# Minibinder variants against a VRR-NUC domain-containing protein

The target is a VRR-NUC domain-containing protein from unclassified Caudoviricetes.

Target sequence: MPKLNNHRQEPLESTIQNRLIKILEQQGWYVQKTEGRSRNGFPDVTAVDTLGNVWFIELKRTVGKPSPDQCRELKALAEHNANVMLLYGMKAVDTMLFYKNWVDMTNVYHDILIVDSEGRMKWTKEI

Starting binder: SLQLTDEEREYYINFLTVQFQGDARGGEVARRYLGEAVADHPVLLEMVRRESDDEEEIEAYLSKLSADELEALIDRLSAAKRKAKAQ

The two are predicted to dock like this:
């Protein structure tokens, strides 16, 4: 066998989610994993920022996509003026560490905040 | 003075653009604190008055700012938002 494969896999979704929770808590947010008997597709993380805003957060791996049920729930929450965030991968999560005042600067009532796998943010009605 | 890599500078610009665009859609209260935060930036103030959420227009202006100016704008916007929330 002539050569070694040095292949690194993307961390599990749960690993990425736990890092997000740690970052938000370190920044002073109150964070809970949302589990229970709610509708299929409800976001897995609920958090309260330092301004008292409630955020519903869905996290996917870089190559993941929200299911149709998840898309429906994220859109419905955004349409009710909730703060909704959809994050793709570890780089999206680590971008939040870069901006020490990030939490104070987010305040969206109508659209979904997407942070893509390159760490770029945008507001959108479409996922 | 703040020294940023090109990638870090793009993150600052994207962060500000997204915050400004999202807050511009937040109604009359959000437009008031945006106007306070950007009072020294006539181009941004006009965008607030027009209720502009045009990402390219916002990014084009922000791309002309130094790293120190970008950070100062982030700080002013954060302070204005905290003040508006306390009311």
């Amino acid at each position: 066998m002539p050569k070694l494969n040095n292949h690194r896999q993307e961390p599990l979704e749960s690993t990425i989610q736990n890092r997000l929770i740690k970052i938000l808590e370190q920044q002073g947010w109150y964070v809970q994993k949302t589990e229970g008997r709610s509708r299929n597709g409800f976001p897995d993380v609920t958090a309260v920022d330092t301004l008292g805003n409630v955020w519903f957060i869905e996290l996917k791996r870089t190559v993941g996509k929200p299911s149709p049920d998840q898309c429906r729930e994220l859109k419905a929450l955004a349409e009710h003026n909730a703060n909704v965030m959809l994050l793709y991968g570890m780089k999206a999560v680590d971008t939040m560490l870069f901006y020490k005042n990030w939490v104070d600067m987010t305040n969206v009532y109508h659209d979904i905040l997407i942070v893509d796998s390159e760490g770029r943010m945008k507001w959108t009605k479409e996922i | 003075s703040l020294q940023l890599t090109d990638e870090e500078r793009e993150y600052y610009i994207n962060f500000l653009t997204v915050q400004f665009q999202g807050d511009a859609r937040g109604g009359e209260v959000a437009r008031r604190y945006l106007g306070e935060a950007v009072a020294d930036h006539p181009v941004l103030l006009e965008m607030v008055r027009r209720e502009s959420d045009d990402e390219e227009e916002i990014e084009a202006y922000l791309s002309k700012l130094s790293a120190d100016e970008l950070e100062a704008l982030i700080d002013r916007l954060s302070a204005a938002k905290r003040k508006a929330k306390a009311q």

All structures and binding effects here are computed, and none has been checked by experiment.

## Asparagine 14 to aspartate, valine 18 to isoleucine

According to the prediction, this mutant binds far worse than the template (the best design so far, here the starting binder). In the template, Asn14 hydrogen-bonds to the backbone of target Met121, while binder Val18 rests against target Met121 and Trp123. The mutant has no reliable pose. Aspartate cannot donate that hydrogen bond and isoleucine needs more room, so either replacement could be responsible.

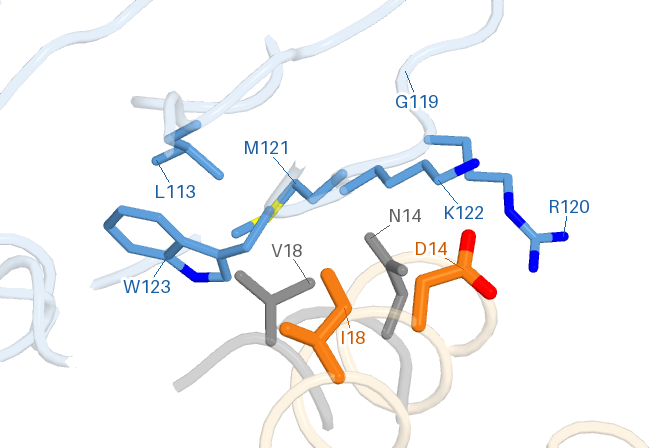
Asparagine 14 to aspartate and valine 18 to isoleucine near target Met121 and Trp123, with old side chains gray, new ones orange and target residues blue. These views use one predicted model apiece and draw its polar contacts as dashes; the text goes by what most predictions agree on, which may be fewer bonds.

## Phenylalanine 15 to leucine, arginine 25 to isoleucine, leucine 77 to tyrosine

This mutant looks like a step backward in the model, and its placement is uncertain. Binder Phe15 ordinarily sits among target Tyr99, Trp102, Met105 and Met121, a hydrophobic patch that leucine may fill less well. Isoleucine also cannot keep the salt bridge from binder Arg25 to target Asp111. Binder Leu77 has no stable target contact to lose.

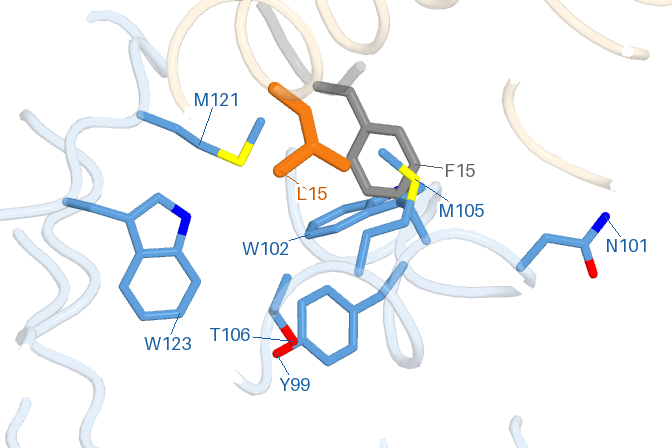
Phenylalanine 15 to leucine among target Tyr99, Trp102, Met105 and Met121.

## Glutamate 8 to phenylalanine, lysine 81 to histidine

The model suggests that these replacements leave affinity far lower than before. Binder Glu8 lies against target Phe98, and binder Lys81 hydrogen-bonds to the backbone of target Asp104. Rigid rings may fit poorly where these flexible side chains sit, but without a dependable pose the cause stays open.

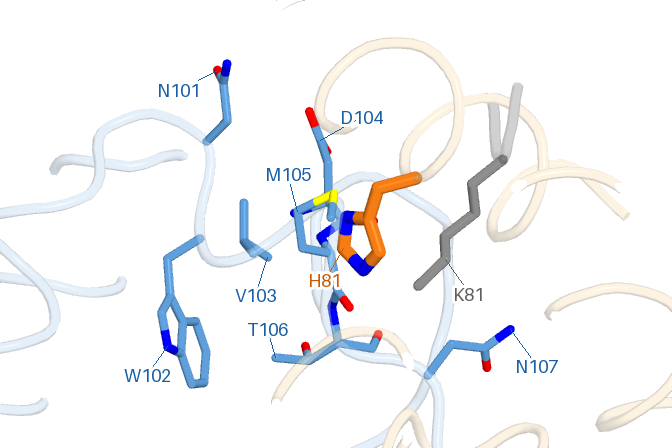
Lysine 81 to histidine, overlaid on the template's pose near target Asp104.

## Glutamate 10 to arginine, glutamine 19 to isoleucine

On this prediction, the pair would make binding about the same, so the template stays. Binder Glu10 only grazes target Arg120, and the new arginine finds no steady partner. Binder Ile19 leans on target Met105 as glutamine does, suggesting that this contact needs no amide. Binder Tyr12 loses its contact with target Phe98.

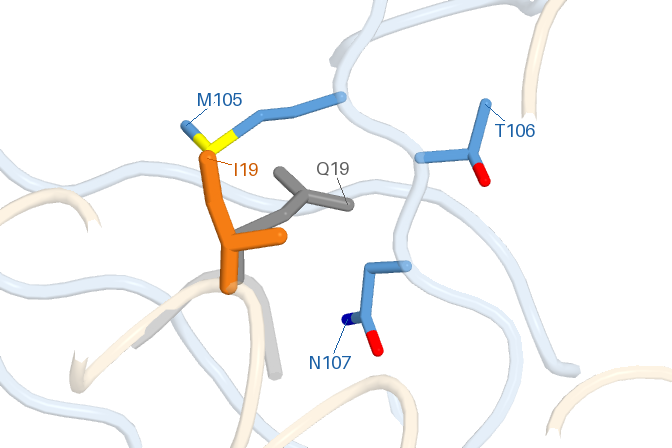
Glutamine 19 to isoleucine beside target Met105.

## Glutamate 10 to tryptophan, glutamine 19 to leucine, lysine 81 to valine

The binder takes three hydrophobic replacements, and what follows is a predicted impairment of binding. Valine cannot reproduce the hydrogen bond from binder Lys81 to the backbone of target Asp104. The pose is too uncertain to show whether binder Leu19 still meets target Met105, or where the tryptophan goes.

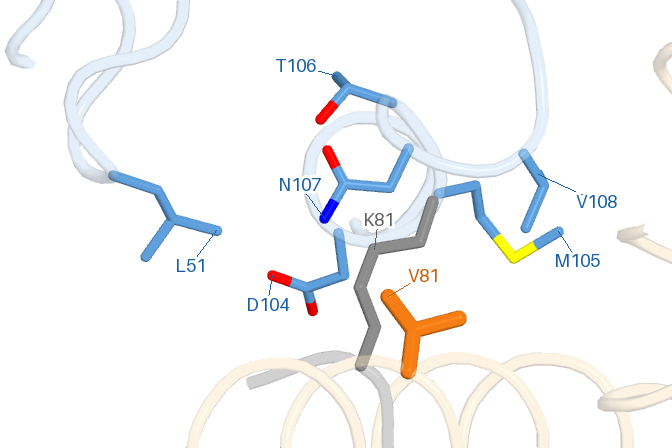
Lysine 81 to valine near target Asp104 and Thr106.

## Glutamate 7 to histidine, leucine 16 to phenylalanine

This variant is predicted to bind far worse than the template, and it cannot be placed with confidence. Histidine removes the negative charge that pairs binder Glu7 with target Lys91. Binder Leu16 makes no consistent target contact, so a ring there might instead disturb the binder's own packing.

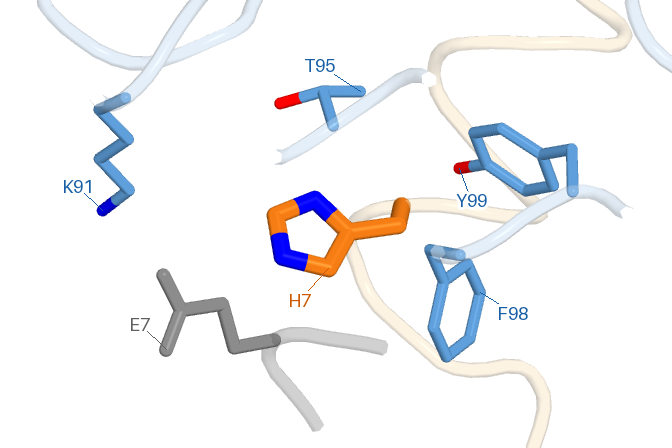
Glutamate 7 to histidine, overlaid on the template's pose near target Lys91 and Phe98.

## Leucine 4 to methionine, tyrosine 11 to phenylalanine

As modeled, this mutant looks like an improvement, and it becomes the template. Binder Tyr11 hydrogen-bonds to target Lys91 and the backbone of target Glu118. Phenylalanine lacks the hydroxyl and settles against target Thr95, Phe98 and Met121. In a binder loop, Met4 gives up leucine's faint contact with target Phe98.

The pose shifts: binder Glu8 gains a salt bridge to target Lys100, and binder Tyr12 a hydrogen bond to the backbone of target Phe98. These gains may outweigh the contacts lost from binder Glu7, Phe15 and Gln19 to target Lys91, Trp102 and Met105, respectively.

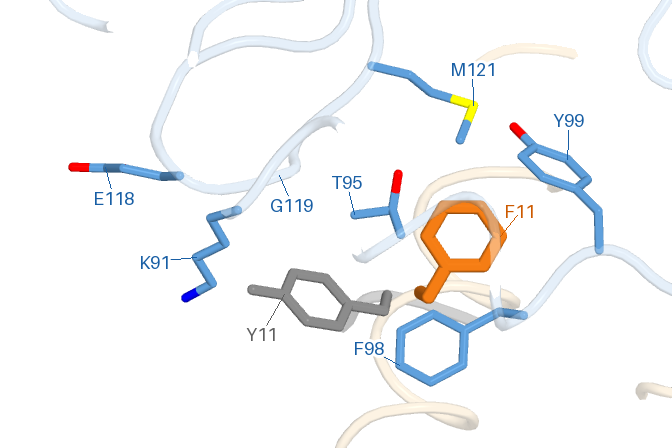
Tyrosine 11 to phenylalanine among target Lys91, Thr95, Phe98 and Met121.

## Phenylalanine 11 to tyrosine, lysine 81 to alanine

The model puts affinity far below that of the new template and offers no trustworthy pose. Alanine removes the hydrogen bonds from binder Lys81 to the target backbone at Asp104 and Thr106. Tyrosine returns a hydroxyl to a ring now lying against target Thr95, Phe98 and Met121. The two effects cannot be separated here.

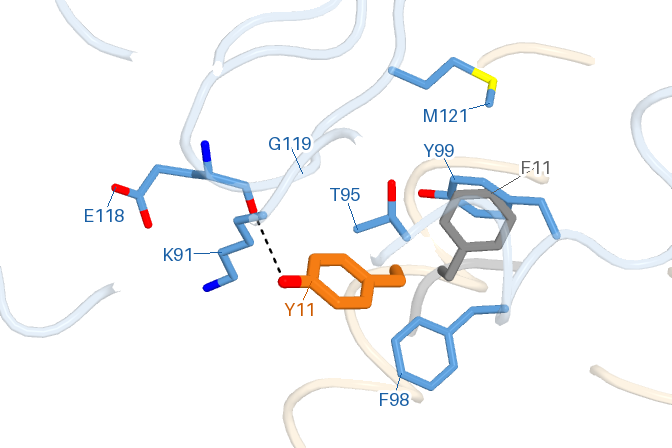
Phenylalanine 11 to tyrosine near target Thr95, Phe98 and Met121.

## Glutamate 8 to methionine, asparagine 14 to arginine, serine 78 to tyrosine

On this prediction, these replacements would make binding much weaker. Each alters a polar link to the target: binder Glu8 to Lys100, binder Asn14 to the Met121 backbone, and binder Ser78 to the Trp102 and Asp104 backbone. Arginine might also repel target Arg120, and tyrosine might crowd serine's site, though no firm pose confirms either.

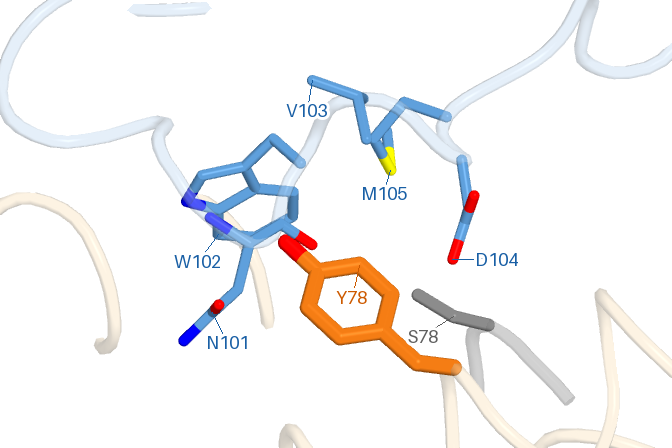
Serine 78 to tyrosine near target Trp102 and Asp104.

## Aspartate 23 to leucine, lysine 81 to alanine, lysine 85 to asparagine

The binder loses three charges, and what follows is a predicted enhancement of binding. All three replacements enter the template. Binder Asp23 touches target Tyr109 but lies near target Asp111, so leucine may relieve repulsion even without a steady contact of its own. Binder Ala81 only brushes target Asp104 and Thr106. Binder Asn85 keeps a hydrogen bond to target Thr106 but loses lysine's links to target Asn53 and Asp104.

In the shifted pose, binder Phe15 regains target Trp102, while binder Val18 reaches target Met105 and hydrogen-bonds through its backbone to target Trp123. This fuller seating may offset losses elsewhere, including the salt bridge from binder Glu8 to target Lys100.

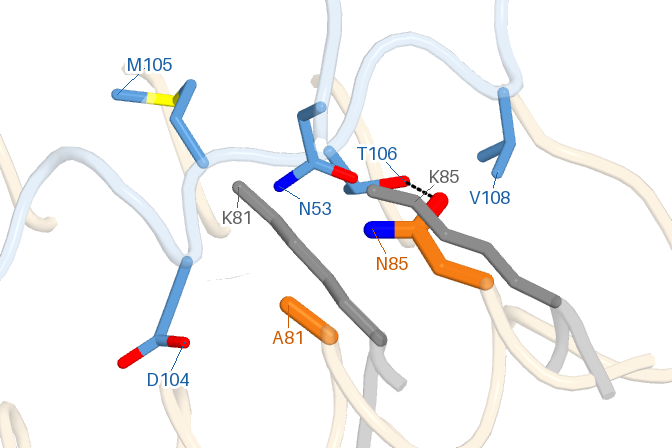
Lysine 85 to asparagine and lysine 81 to alanine near target Asn53, Asp104 and Thr106.

## Valine 18 to tryptophan, glycine 22 to valine, arginine 25 to methionine

According to the prediction, this mutant binds far worse than the template. Binder Val18 nestles among target Met105, Met121 and Trp123, binder Gly22 skims target Val108, Tyr109 and Trp123, and binder Arg25 lies on target Tyr109. Larger residues at 18 and 22 may keep the helix from seating, but the mutant's pose is unresolved.

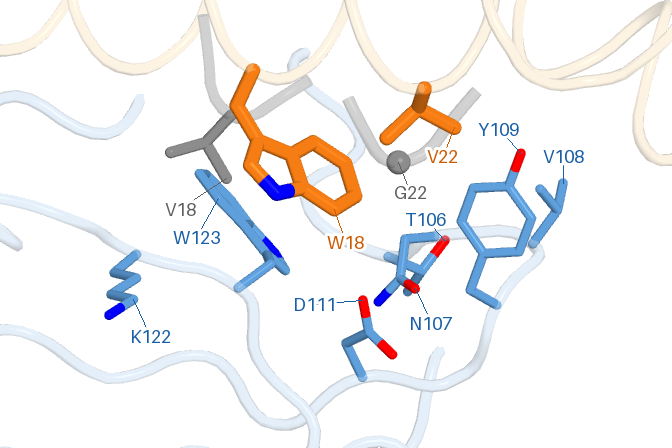
Valine 18 to tryptophan and glycine 22 to valine near target Val108, Tyr109 and Trp123.

## Valine 18 to methionine, glutamine 21 to tryptophan

Honestly, this mutant looks like a large step backward in the model. Binder Met18 lies against target Lys122 and Trp123, giving up valine's contacts with target Met105 and Met121 and its backbone hydrogen bond. Binder Trp21, like glutamine, hardly reaches target Trp123. The pose moves and binder Arg25 leaves target Tyr109, consistent with the site preferring a compact residue at 18.

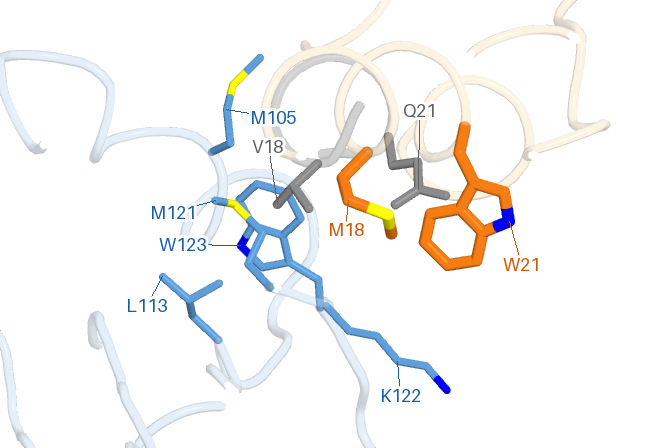
Valine 18 to methionine and glutamine 21 to tryptophan near target Met121, Lys122 and Trp123.

## Glycine 22 to methionine, serine 78 to arginine

The model suggests that this pair leaves affinity far lower than before. Binder Met22 now touches target Met105, Asn107, Val108 and Trp123, and binder Arg78 adds a salt bridge to serine's contact with target Asp104. However, binder Val18 loses its backbone hydrogen bond to target Trp123, and binder Arg82 leaves target Leu51. The added bulk may strain the fit, although the contacts alone do not explain so large a drop.

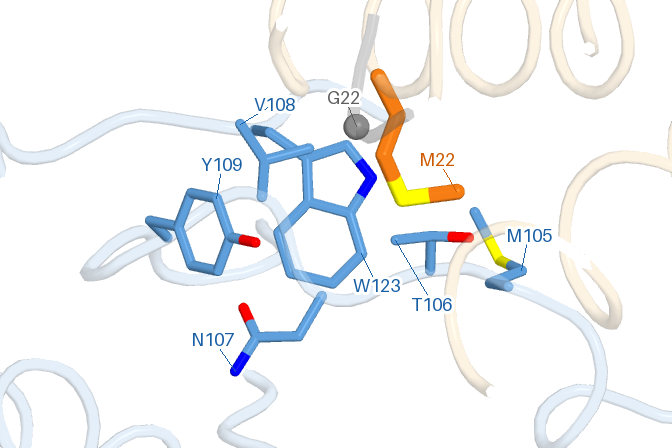
Glycine 22 to methionine among target Met105, Asn107, Val108 and Trp123.

## Methionine 4 to leucine, phenylalanine 11 to tyrosine

On this prediction, restoring both starting residues would make binding stronger, and the mutant becomes the template. Binder Tyr11 gives up phenylalanine's contact with target Met121, but touches target Gly119 and hydrogen-bonds to target Lys91 and the Glu118 backbone. Neither residue at binder position 4 holds a target contact, so the hydroxyl is the likelier contributor. Binder Glu55 and Glu59 lose salt bridges to target Arg120. The opposite replacements help the starting binder, so the preference appears to depend on the rest of the interface.

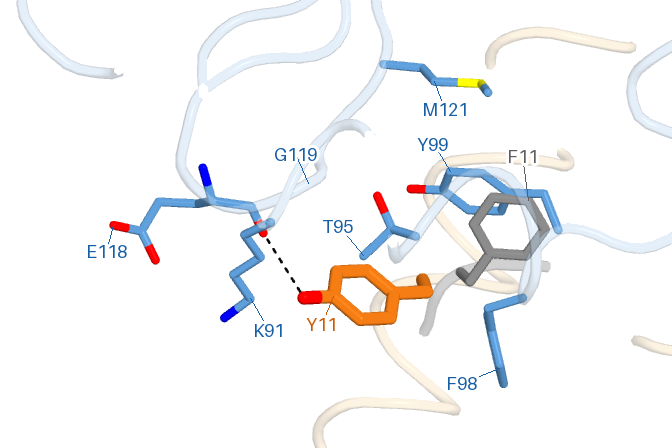
Phenylalanine 11 to tyrosine near target Lys91, Glu118 and Gly119.

## Glycine 22 to arginine, arginine 82 to glutamate

The binder gains one charge and reverses another, and what follows is a severe predicted impairment. Binder Arg22 reaches target Val103, Met105 and Trp123, apparently displacing binder Phe15 and Val18 from Met105. Binder Glu82 touches target Leu51 but forfeits arginine's salt bridge to target Asp104. A new bridge from binder Arg25 to target Asp111 does not seem to compensate.

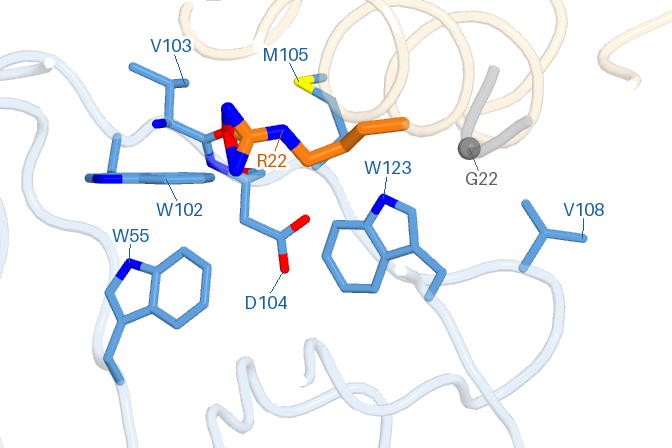
Glycine 22 to arginine near target Val103, Met105 and Trp123.

## Serine 78 to aspartate, arginine 82 to lysine

This variant is predicted to bind far worse than the template. Binder Ser78 hydrogen-bonds to target Asn101 and touches target Asp104, whereas aspartate merely grazes Asn101, perhaps repelled by Asp104. Binder Lys82 keeps arginine's charge but not its salt bridge to Asp104. The pose shifts, also separating binder Tyr11 from target Tyr99 and binder Tyr12 from target Phe98.

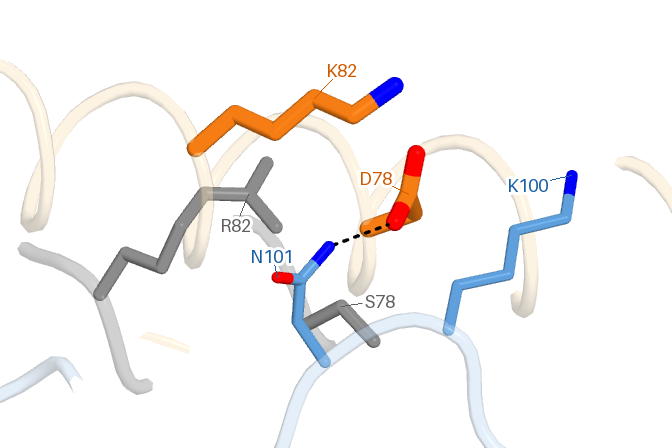
Serine 78 to aspartate and arginine 82 to lysine near target Lys100 and Asn101, with the template overlaid on the new pose.

## Glutamate 8 to aspartate, phenylalanine 15 to isoleucine, glutamine 19 to lysine

In the model, this mutant looks like a step backward. Binder Ile15 keeps target Tyr99 and Met121 but loses Trp102 and Met105. Binder Asp8 trades contact with target Phe98 for a hydrogen bond to target Tyr99, and binder Lys19 stays on target Met105 while bonding to the backbone of target Asn101. The new polar contacts probably cannot replace the ring's broad packing.

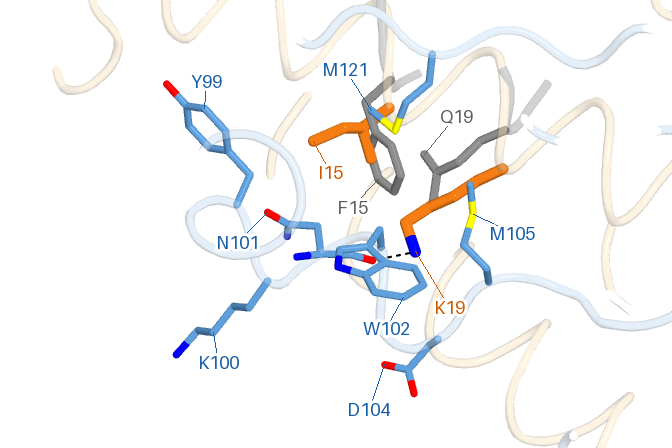
Phenylalanine 15 to isoleucine and glutamine 19 to lysine near target Tyr99, Asn101, Trp102 and Met105.

## What the target wants from a binder

The best design carries aspartate 23 to leucine, lysine 81 to alanine and lysine 85 to asparagine. It has a confidently modeled interface and is predicted to bind far better than the starting binder.

Final binder: SLQLTDEEREYYINFLTVQFQGLARGGEVARRYLGEAVADHPVLLEMVRRESDDEEEIEAYLSKLSADELEALIDRLSAAARKANAQ

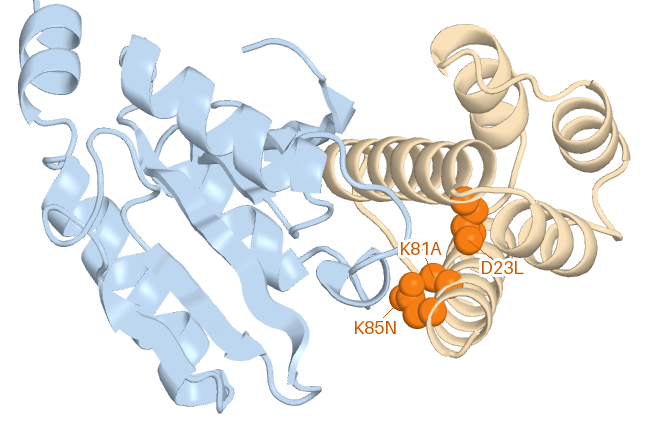
The final complex, with the target pale blue, the binder pale orange and side chains that differ from the start as orange spheres.

On the binder's first helix, the predictions favor aromatic rings at 11 and 15 and a compact valine at 18, together covering target Phe98, Tyr99, Trp102, Met105, Met121 and Trp123. Tyrosine suits position 11 in the final setting. The favored designs also keep binder Asn14 as a donor to the target backbone and glycine at 22, and have an uncharged residue at 23, where leucine ends up against target Val108.

On the binder's fifth helix, they favor a small, neutral Ser78 and an Arg82 that reaches target Asp104, with Ala81 and Asn85 accepted in combination with Leu23.

They disfavor mutants with more bulk at binder positions 18 or 22, an aliphatic residue at 15, or a large or charged residue at 78. Every mutant combines replacements, so each single-position preference remains an inference.